# Nanobody design against a bacterial diguanylate cyclase

The target is a bacterial diguanylate cyclase, an enzyme that makes the signaling molecule cyclic di-GMP.

Target sequence: MLKQESITDGLTGLRNRRYFDQRISEEVALSRRYKLPLTLMLVDVDHFKKINDTYGHTVGDEVLKKLSQIILSVVRDSDIVARYGGEEIVIITPNTTKEDAGILAERLREKVEQTKVATIATTQEVVQVTISIGVCALSAVITDQEALLEESDQALYLAKKYGRNRVVISNW

The site lies mainly along a helix, with acidic E146, E150 and D153 leading to Q154, Y157, L158 and K161. Beside it, L42, Y84 and L149 form a hydrophobic patch bordered by E88.

The binder is a 116-residue nanobody, with starting sequence: EVQLVESGGGLVQAGGSLRLFCAASGFTFSRYMMAWLRQAPGKRREWVALILSDGDTDYADSVKDRFTISRDNAKNTVSLQMNSLKPEDTAIYFCARRRFFEDDLWGQGTQVTVSS

Numbering is sequential along each chain and follows no antibody scheme. Each variant is compared with the parent sequence, meaning the best design so far. All structures are modeled, so every effect on binding is a prediction and not a measurement.

## 1. M33H and L52G

With M33H and L52G, the binder ends up with far worse predicted binding. In the parent, M33 in CDR1 lies against the target's D153, Q154 and Y157, while L52 in CDR2 covers Y157 and L158. The variant has no reliable pose. Losing hydrophobic cover around Y157 is a plausible cause, but the two changes cannot be separated.

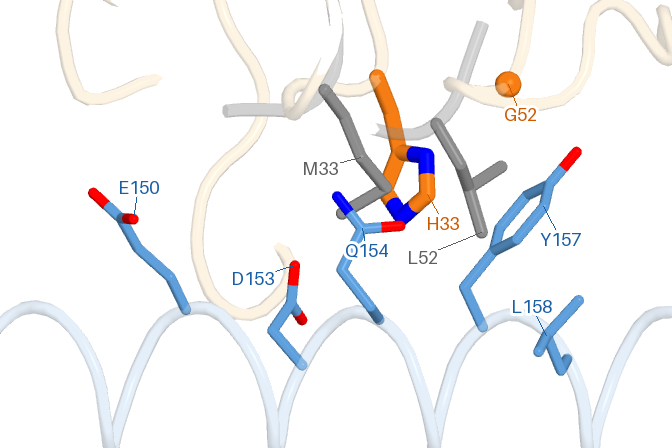
M33H and L52G near target D153, Q154, Y157 and L158, with old side chains gray, new ones orange and target residues blue. Only one of the repeated predictions is pictured each time, with dashes for its possible hydrogen bonds; only those that persist from model to model count as bonds in the text.

## 2. R31N

When R31N is introduced, the predicted complex is much weaker. The binder's R31, in CDR1, forms a salt bridge with target D144, lies along E146, A147 and E150, and makes a backbone hydrogen bond to Q154. Asparagine yields no dependable pose and may be too small to cover this stretch.

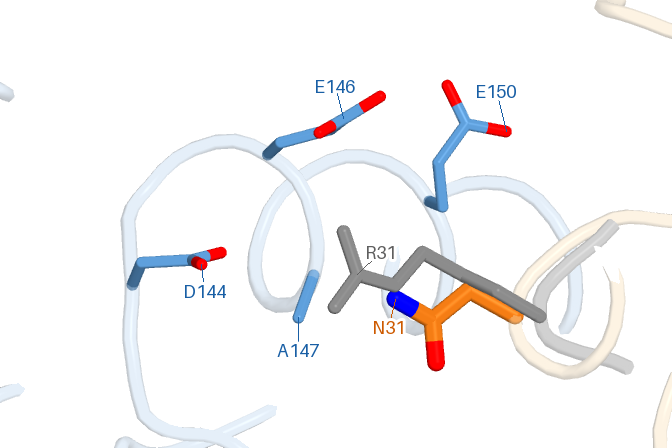
R31N beside target D144, E146, A147 and E150.

## 3. R31S, D56N, D58A and F101I

Together, R31S, D56N, D58A and F101I render the modeled binder far less sticky. Besides shortening position 31, they neutralize two CDR2 residues: D56, which pairs with target K161 and hydrogen-bonds to Y162, and D58, which contacts Y157 and K161. CDR3 also loses the F101 ring from the hydrophobic patch. The pose is uncertain, and no single change can be blamed.

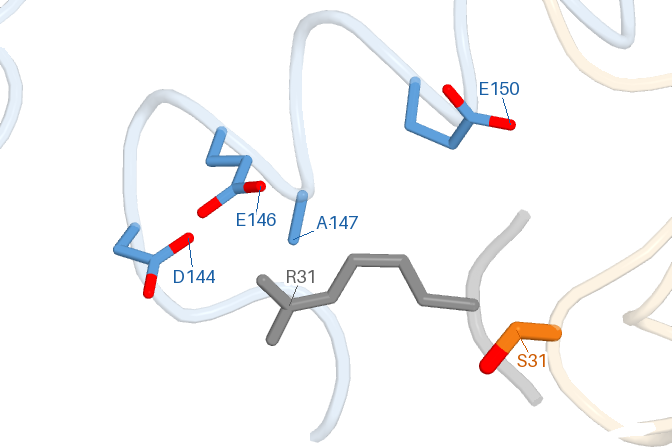
R31S beside target D144, E146, A147 and E150.

## 4. R99L

The R99L change seems to hurt predicted binding badly. The binder's R99, in CDR3, rests against target E146 and forms a salt bridge with it. Leucine leaves no trustworthy pose, suggesting that this acidic surface prefers a positive neighbor to a hydrophobic one.

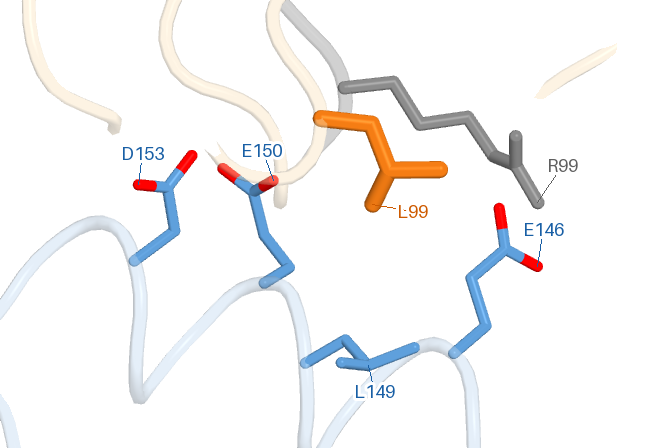
R99L near target E146, L149, E150 and D153.

## 5. R31K, Y32D, L52F and R99S

By the calculation, R31K, Y32D, L52F and R99S appear to compromise binding severely. The parent's Y32 hydrogen-bonds to target E146 and lies against E150, so aspartate could bring charge repulsion. The variant also gives up both arginines facing the acidic stretch and enlarges the residue over Y157 and L158. With no convincing pose, the individual effects remain unknown.

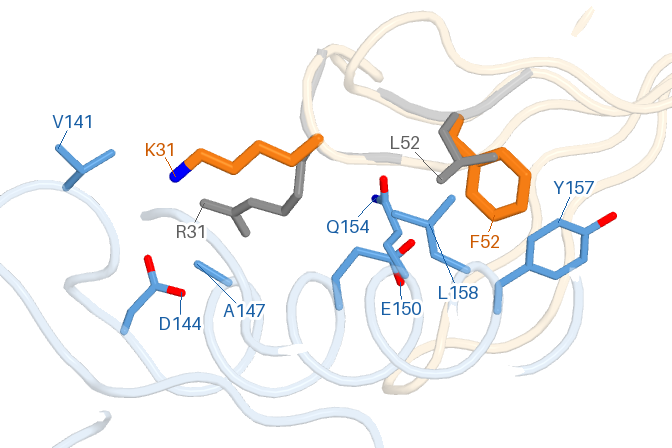
R31K and L52F, overlaid on the parent's pose, near target D144, E150, Y157 and L158.

## 6. F101Y

As for F101Y, the binder ends up binding far worse in the prediction. Its F101 sits against target L42, Y84, E88 and L156, with a backbone hydrogen bond to D153. Tyrosine keeps L42 and Y84 but otherwise settles against L149 and D153. Meanwhile, the binder's F100 loses L149 and its R98 loses a salt bridge to D153. The added hydroxyl probably fits poorly and disturbs the loop.

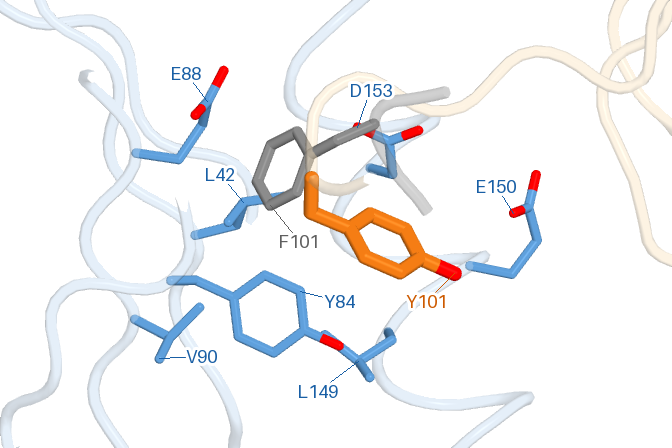
F101Y among target L42, Y84, E88, L149 and D153.

## 7. L52A

When L52A is introduced, the modeled complex is much weaker. Alanine still touches target Y157 but no longer reaches L158. Elsewhere, the binder loses the salt bridge from R31 to D144 and the hydrogen bond from D58 to Y157. Leucine's reach may therefore help seat both CDR1 and CDR2.

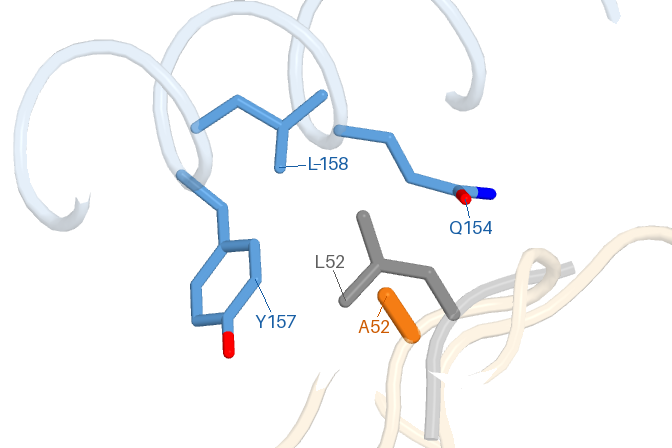
L52A near target Q154, Y157 and L158.

## 8. M33F and D58E

In the model, M33F and D58E make the binder far less sticky. F33 meets target Q154, Y157 and L158 but drops methionine's contact with D153. E58 keeps the hydrogen bond to Y157 and adds a salt bridge to K161. The pose shifts, however: the binder's R97 pairs with E146 and E150, while R31 leaves D144 and A147. The new salt bridges apparently do not repay the rearrangement, which either larger side chain could cause.

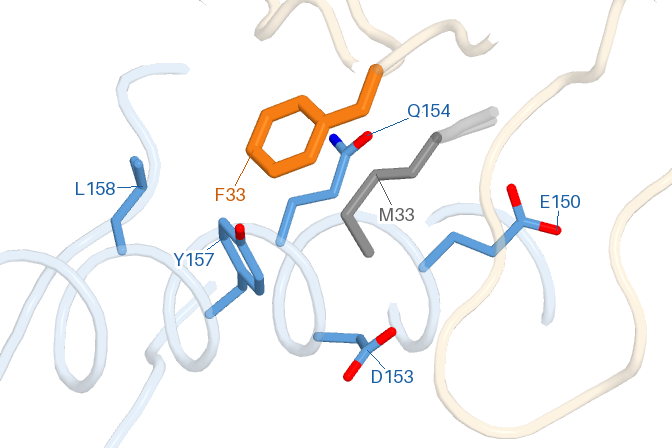
M33F near target D153, Q154, Y157 and L158.

## 9. L50E

The L50E change seems to do serious harm to predicted binding. The binder's L50, in CDR2, rests on target Y157, and glutamate gives no reliable pose. Although K161 is nearby, replacing a nonpolar ring contact with a charge is probably costly.

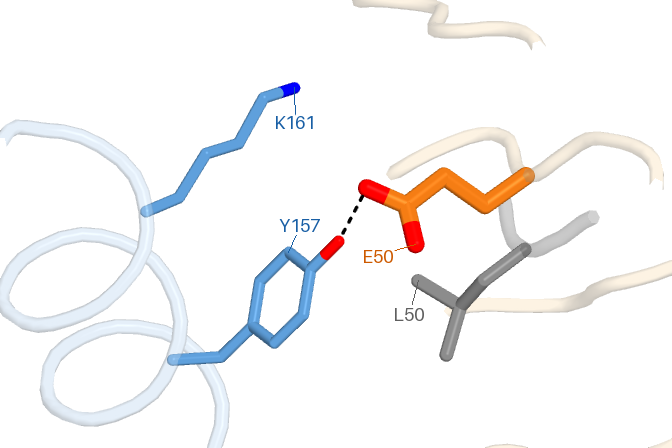
L50E near target Y157 and K161.

## 10. L50H

According to the modeling, L50H appears to undermine binding sharply. Histidine could in principle stack on target Y157, yet no dependable pose emerges. Together with L50E, this suggests a preference for a nonpolar side chain of leucine's shape.

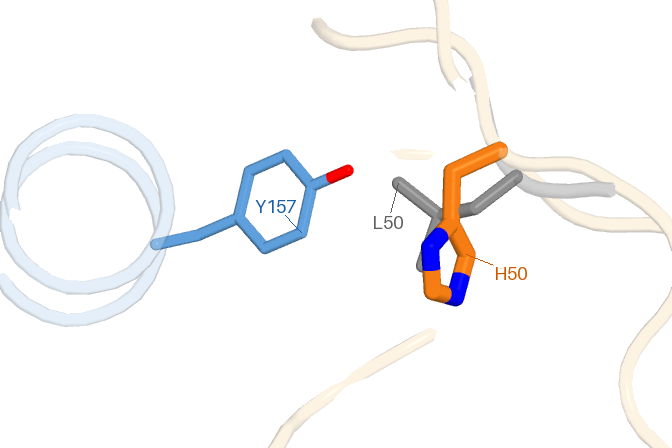
L50H beside target Y157.

## 11. R31Y, S53G, R99K and F101P

With R31Y, S53G, R99K and F101P, the binder ends up with better predicted binding. Y31 trades the salt bridge to target D144 for a hydrogen bond and lies against D144, E146 and A147, so a large polar ring can apparently stand in for arginine. G53, in CDR2, loses serine's side-chain hydrogen bond to Q154 but keeps the backbone one. K99 retains a positive charge, though it gives up E146 and only grazes E150.

P101 keeps just the Y84 contact, while neighboring F100 gains E88 and D153. Proline may help shape CDR3 around F100, but no change is isolated here. All four carry forward into the new parent sequence.

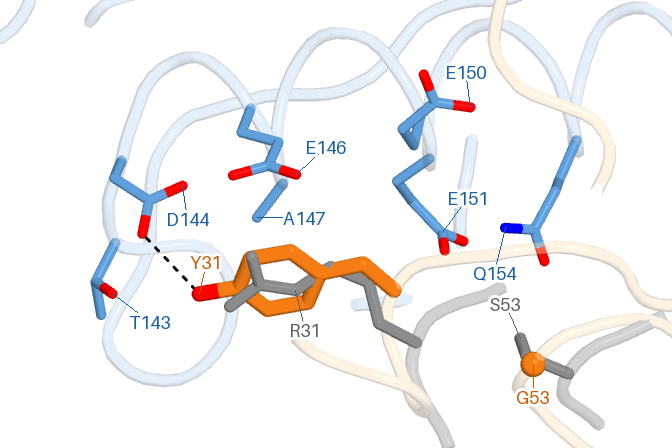
R31Y and S53G near target D144, E146, A147 and Q154.

## 12. D54A and D56I

When D54A and D56I are introduced, the predicted complex is tighter. Position 54 in CDR2 has only marginal contact with target Q154 either way. D56 by now merely brushes L158, whereas isoleucine packs against it. The binder's D58 gains a salt bridge to K161 as T57 loses its backbone hydrogen bond there. Better hydrophobic cover may contribute, as may less negative charge facing an acidic target. Both changes join the parent sequence.

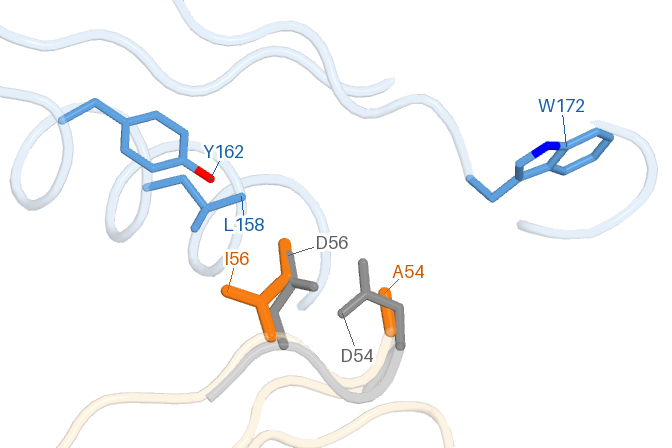
D54A and D56I near target L158, Y162 and W172.

## 13. T57V

In the prediction, T57V leaves the binder about as sticky as before. Threonine and valine are similar in shape, and both only skim target K161, so the hydroxyl probably matters little. The parent sequence keeps T57.

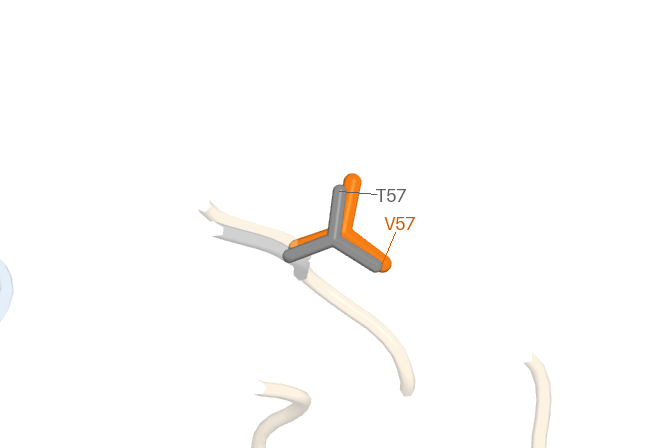
T57V, with no target residue close enough to be drawn.

## 14. Y31W, L50N, R98S and P101A

The combination of Y31W, L50N, R98S and P101A seems to hurt predicted binding greatly. It removes the hydroxyl by target D144, puts a polar group at Y157, deletes a positive charge near E150, and replaces the proline touching R17 and Y84. The pose cannot be trusted. L50N fits the earlier trouble with polar residues there, but any of the four could contribute.

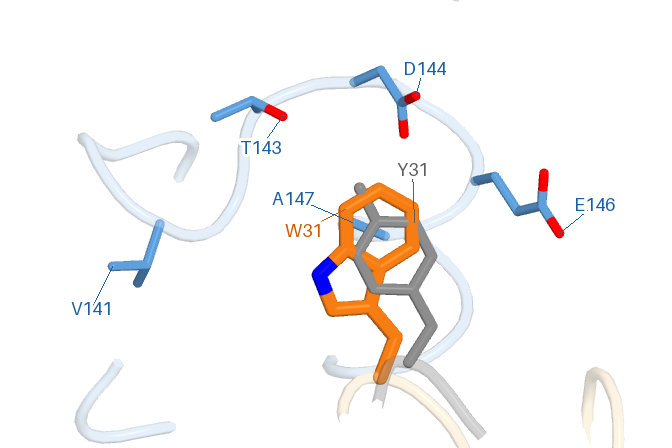
Y31W near target D144, E146 and A147.

## 15. G53D

By the calculation, G53D appears to compromise binding. Aspartate keeps the backbone hydrogen bond to target Q154 and adds a side-chain one, but it sits close to E151. Repulsion between the two carboxylates probably outweighs the added contact.

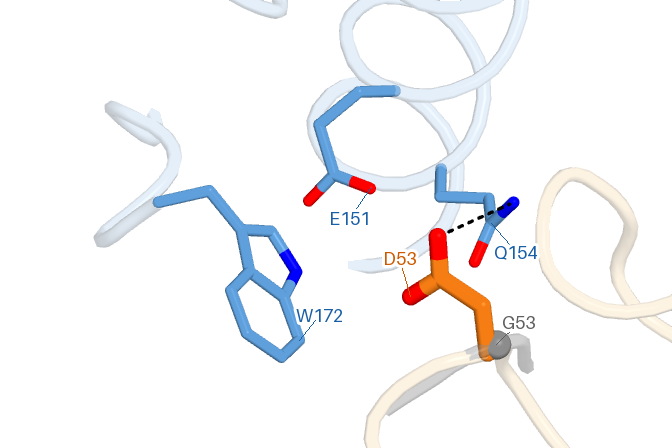
G53D near target E151, Q154 and W172.

## 16. D103F

As for D103F, the binder ends up binding better in the model. Neither residue at this CDR3 position touches the target consistently, so contacts do not explain the gain. Reduced negative charge or an altered loop shape might. F103 joins the parent sequence.

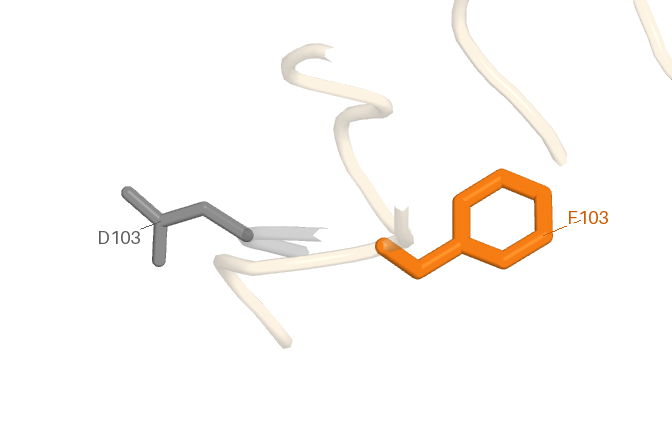
D103F, with the old binder overlaid on the new pose and no target residue close enough to be drawn.

## 17. Y32T, L52I, G53S and F100P

When Y32T, L52I, G53S and F100P are introduced, the predicted complex is far weaker, with no reliable pose. The parent's F100 contacts target L42, Y84, E88, L149 and D153, and makes a backbone hydrogen bond to E150. Proline lacks both the aromatic ring and the backbone NH, making it a likely but unproven cause. The variant also removes the Y32 ring from E146 and E150, reshapes the residue over Y157 and L158, and restores serine near Q154.

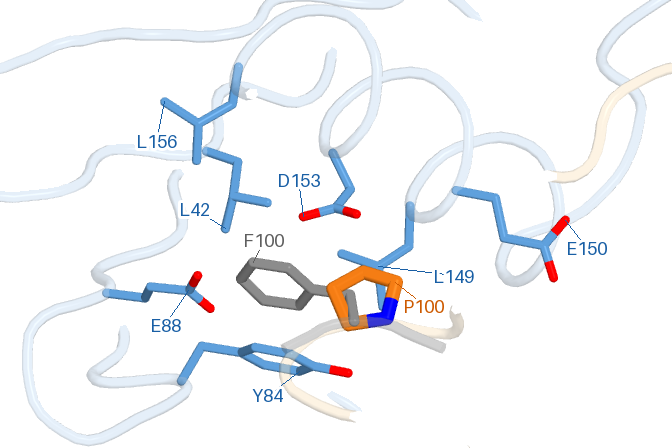
F100P among target L42, Y84, E88, L149 and D153.

## The best design and what the target favors

The best design is variant 16, carrying R31Y, S53G, D54A, D56I, R99K, F101P and D103F. It is predicted to bind far better than the starting sequence, with a confidently modeled interface.

Final sequence: EVQLVESGGGLVQAGGSLRLFCAASGFTFSYYMMAWLRQAPGKRREWVALILGAGITDYADSVKDRFTISRDNAKNTVSLQMNSLKPEDTAIYFCARRKFPEFDLWGQGTQVTVSS

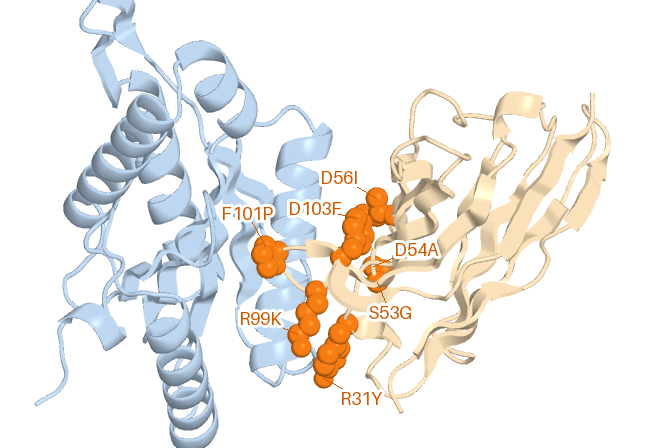
The final complex, with the target pale blue, the binder pale orange and side chains that differ from the start as orange spheres.

The predictions favor large side chains capable of hydrogen bonding in CDR1, with Y31 at target D144 and Y32 at E146. Around the target's Y157 and L158, they favor aliphatic cover from M33, L50, L52 and I56, edged by D58 pairing with K161. Small G53 and A54 sit by Q154 and W172. In CDR3, F100 occupies the hydrophobic patch with P101 beside it, R98 pairs with D153, and position 99 stays positive. Phenylalanine is preferred to aspartate at 103 despite making no steady contact.

The predictions argue against polar residues at 50, shrinking 31 or 52, acid at 53, leucine at 99 and tyrosine at 101. The preferences at 32, 33, 54, 56, 58, 98 and 100 are less certain, because those positions change only in combination with others.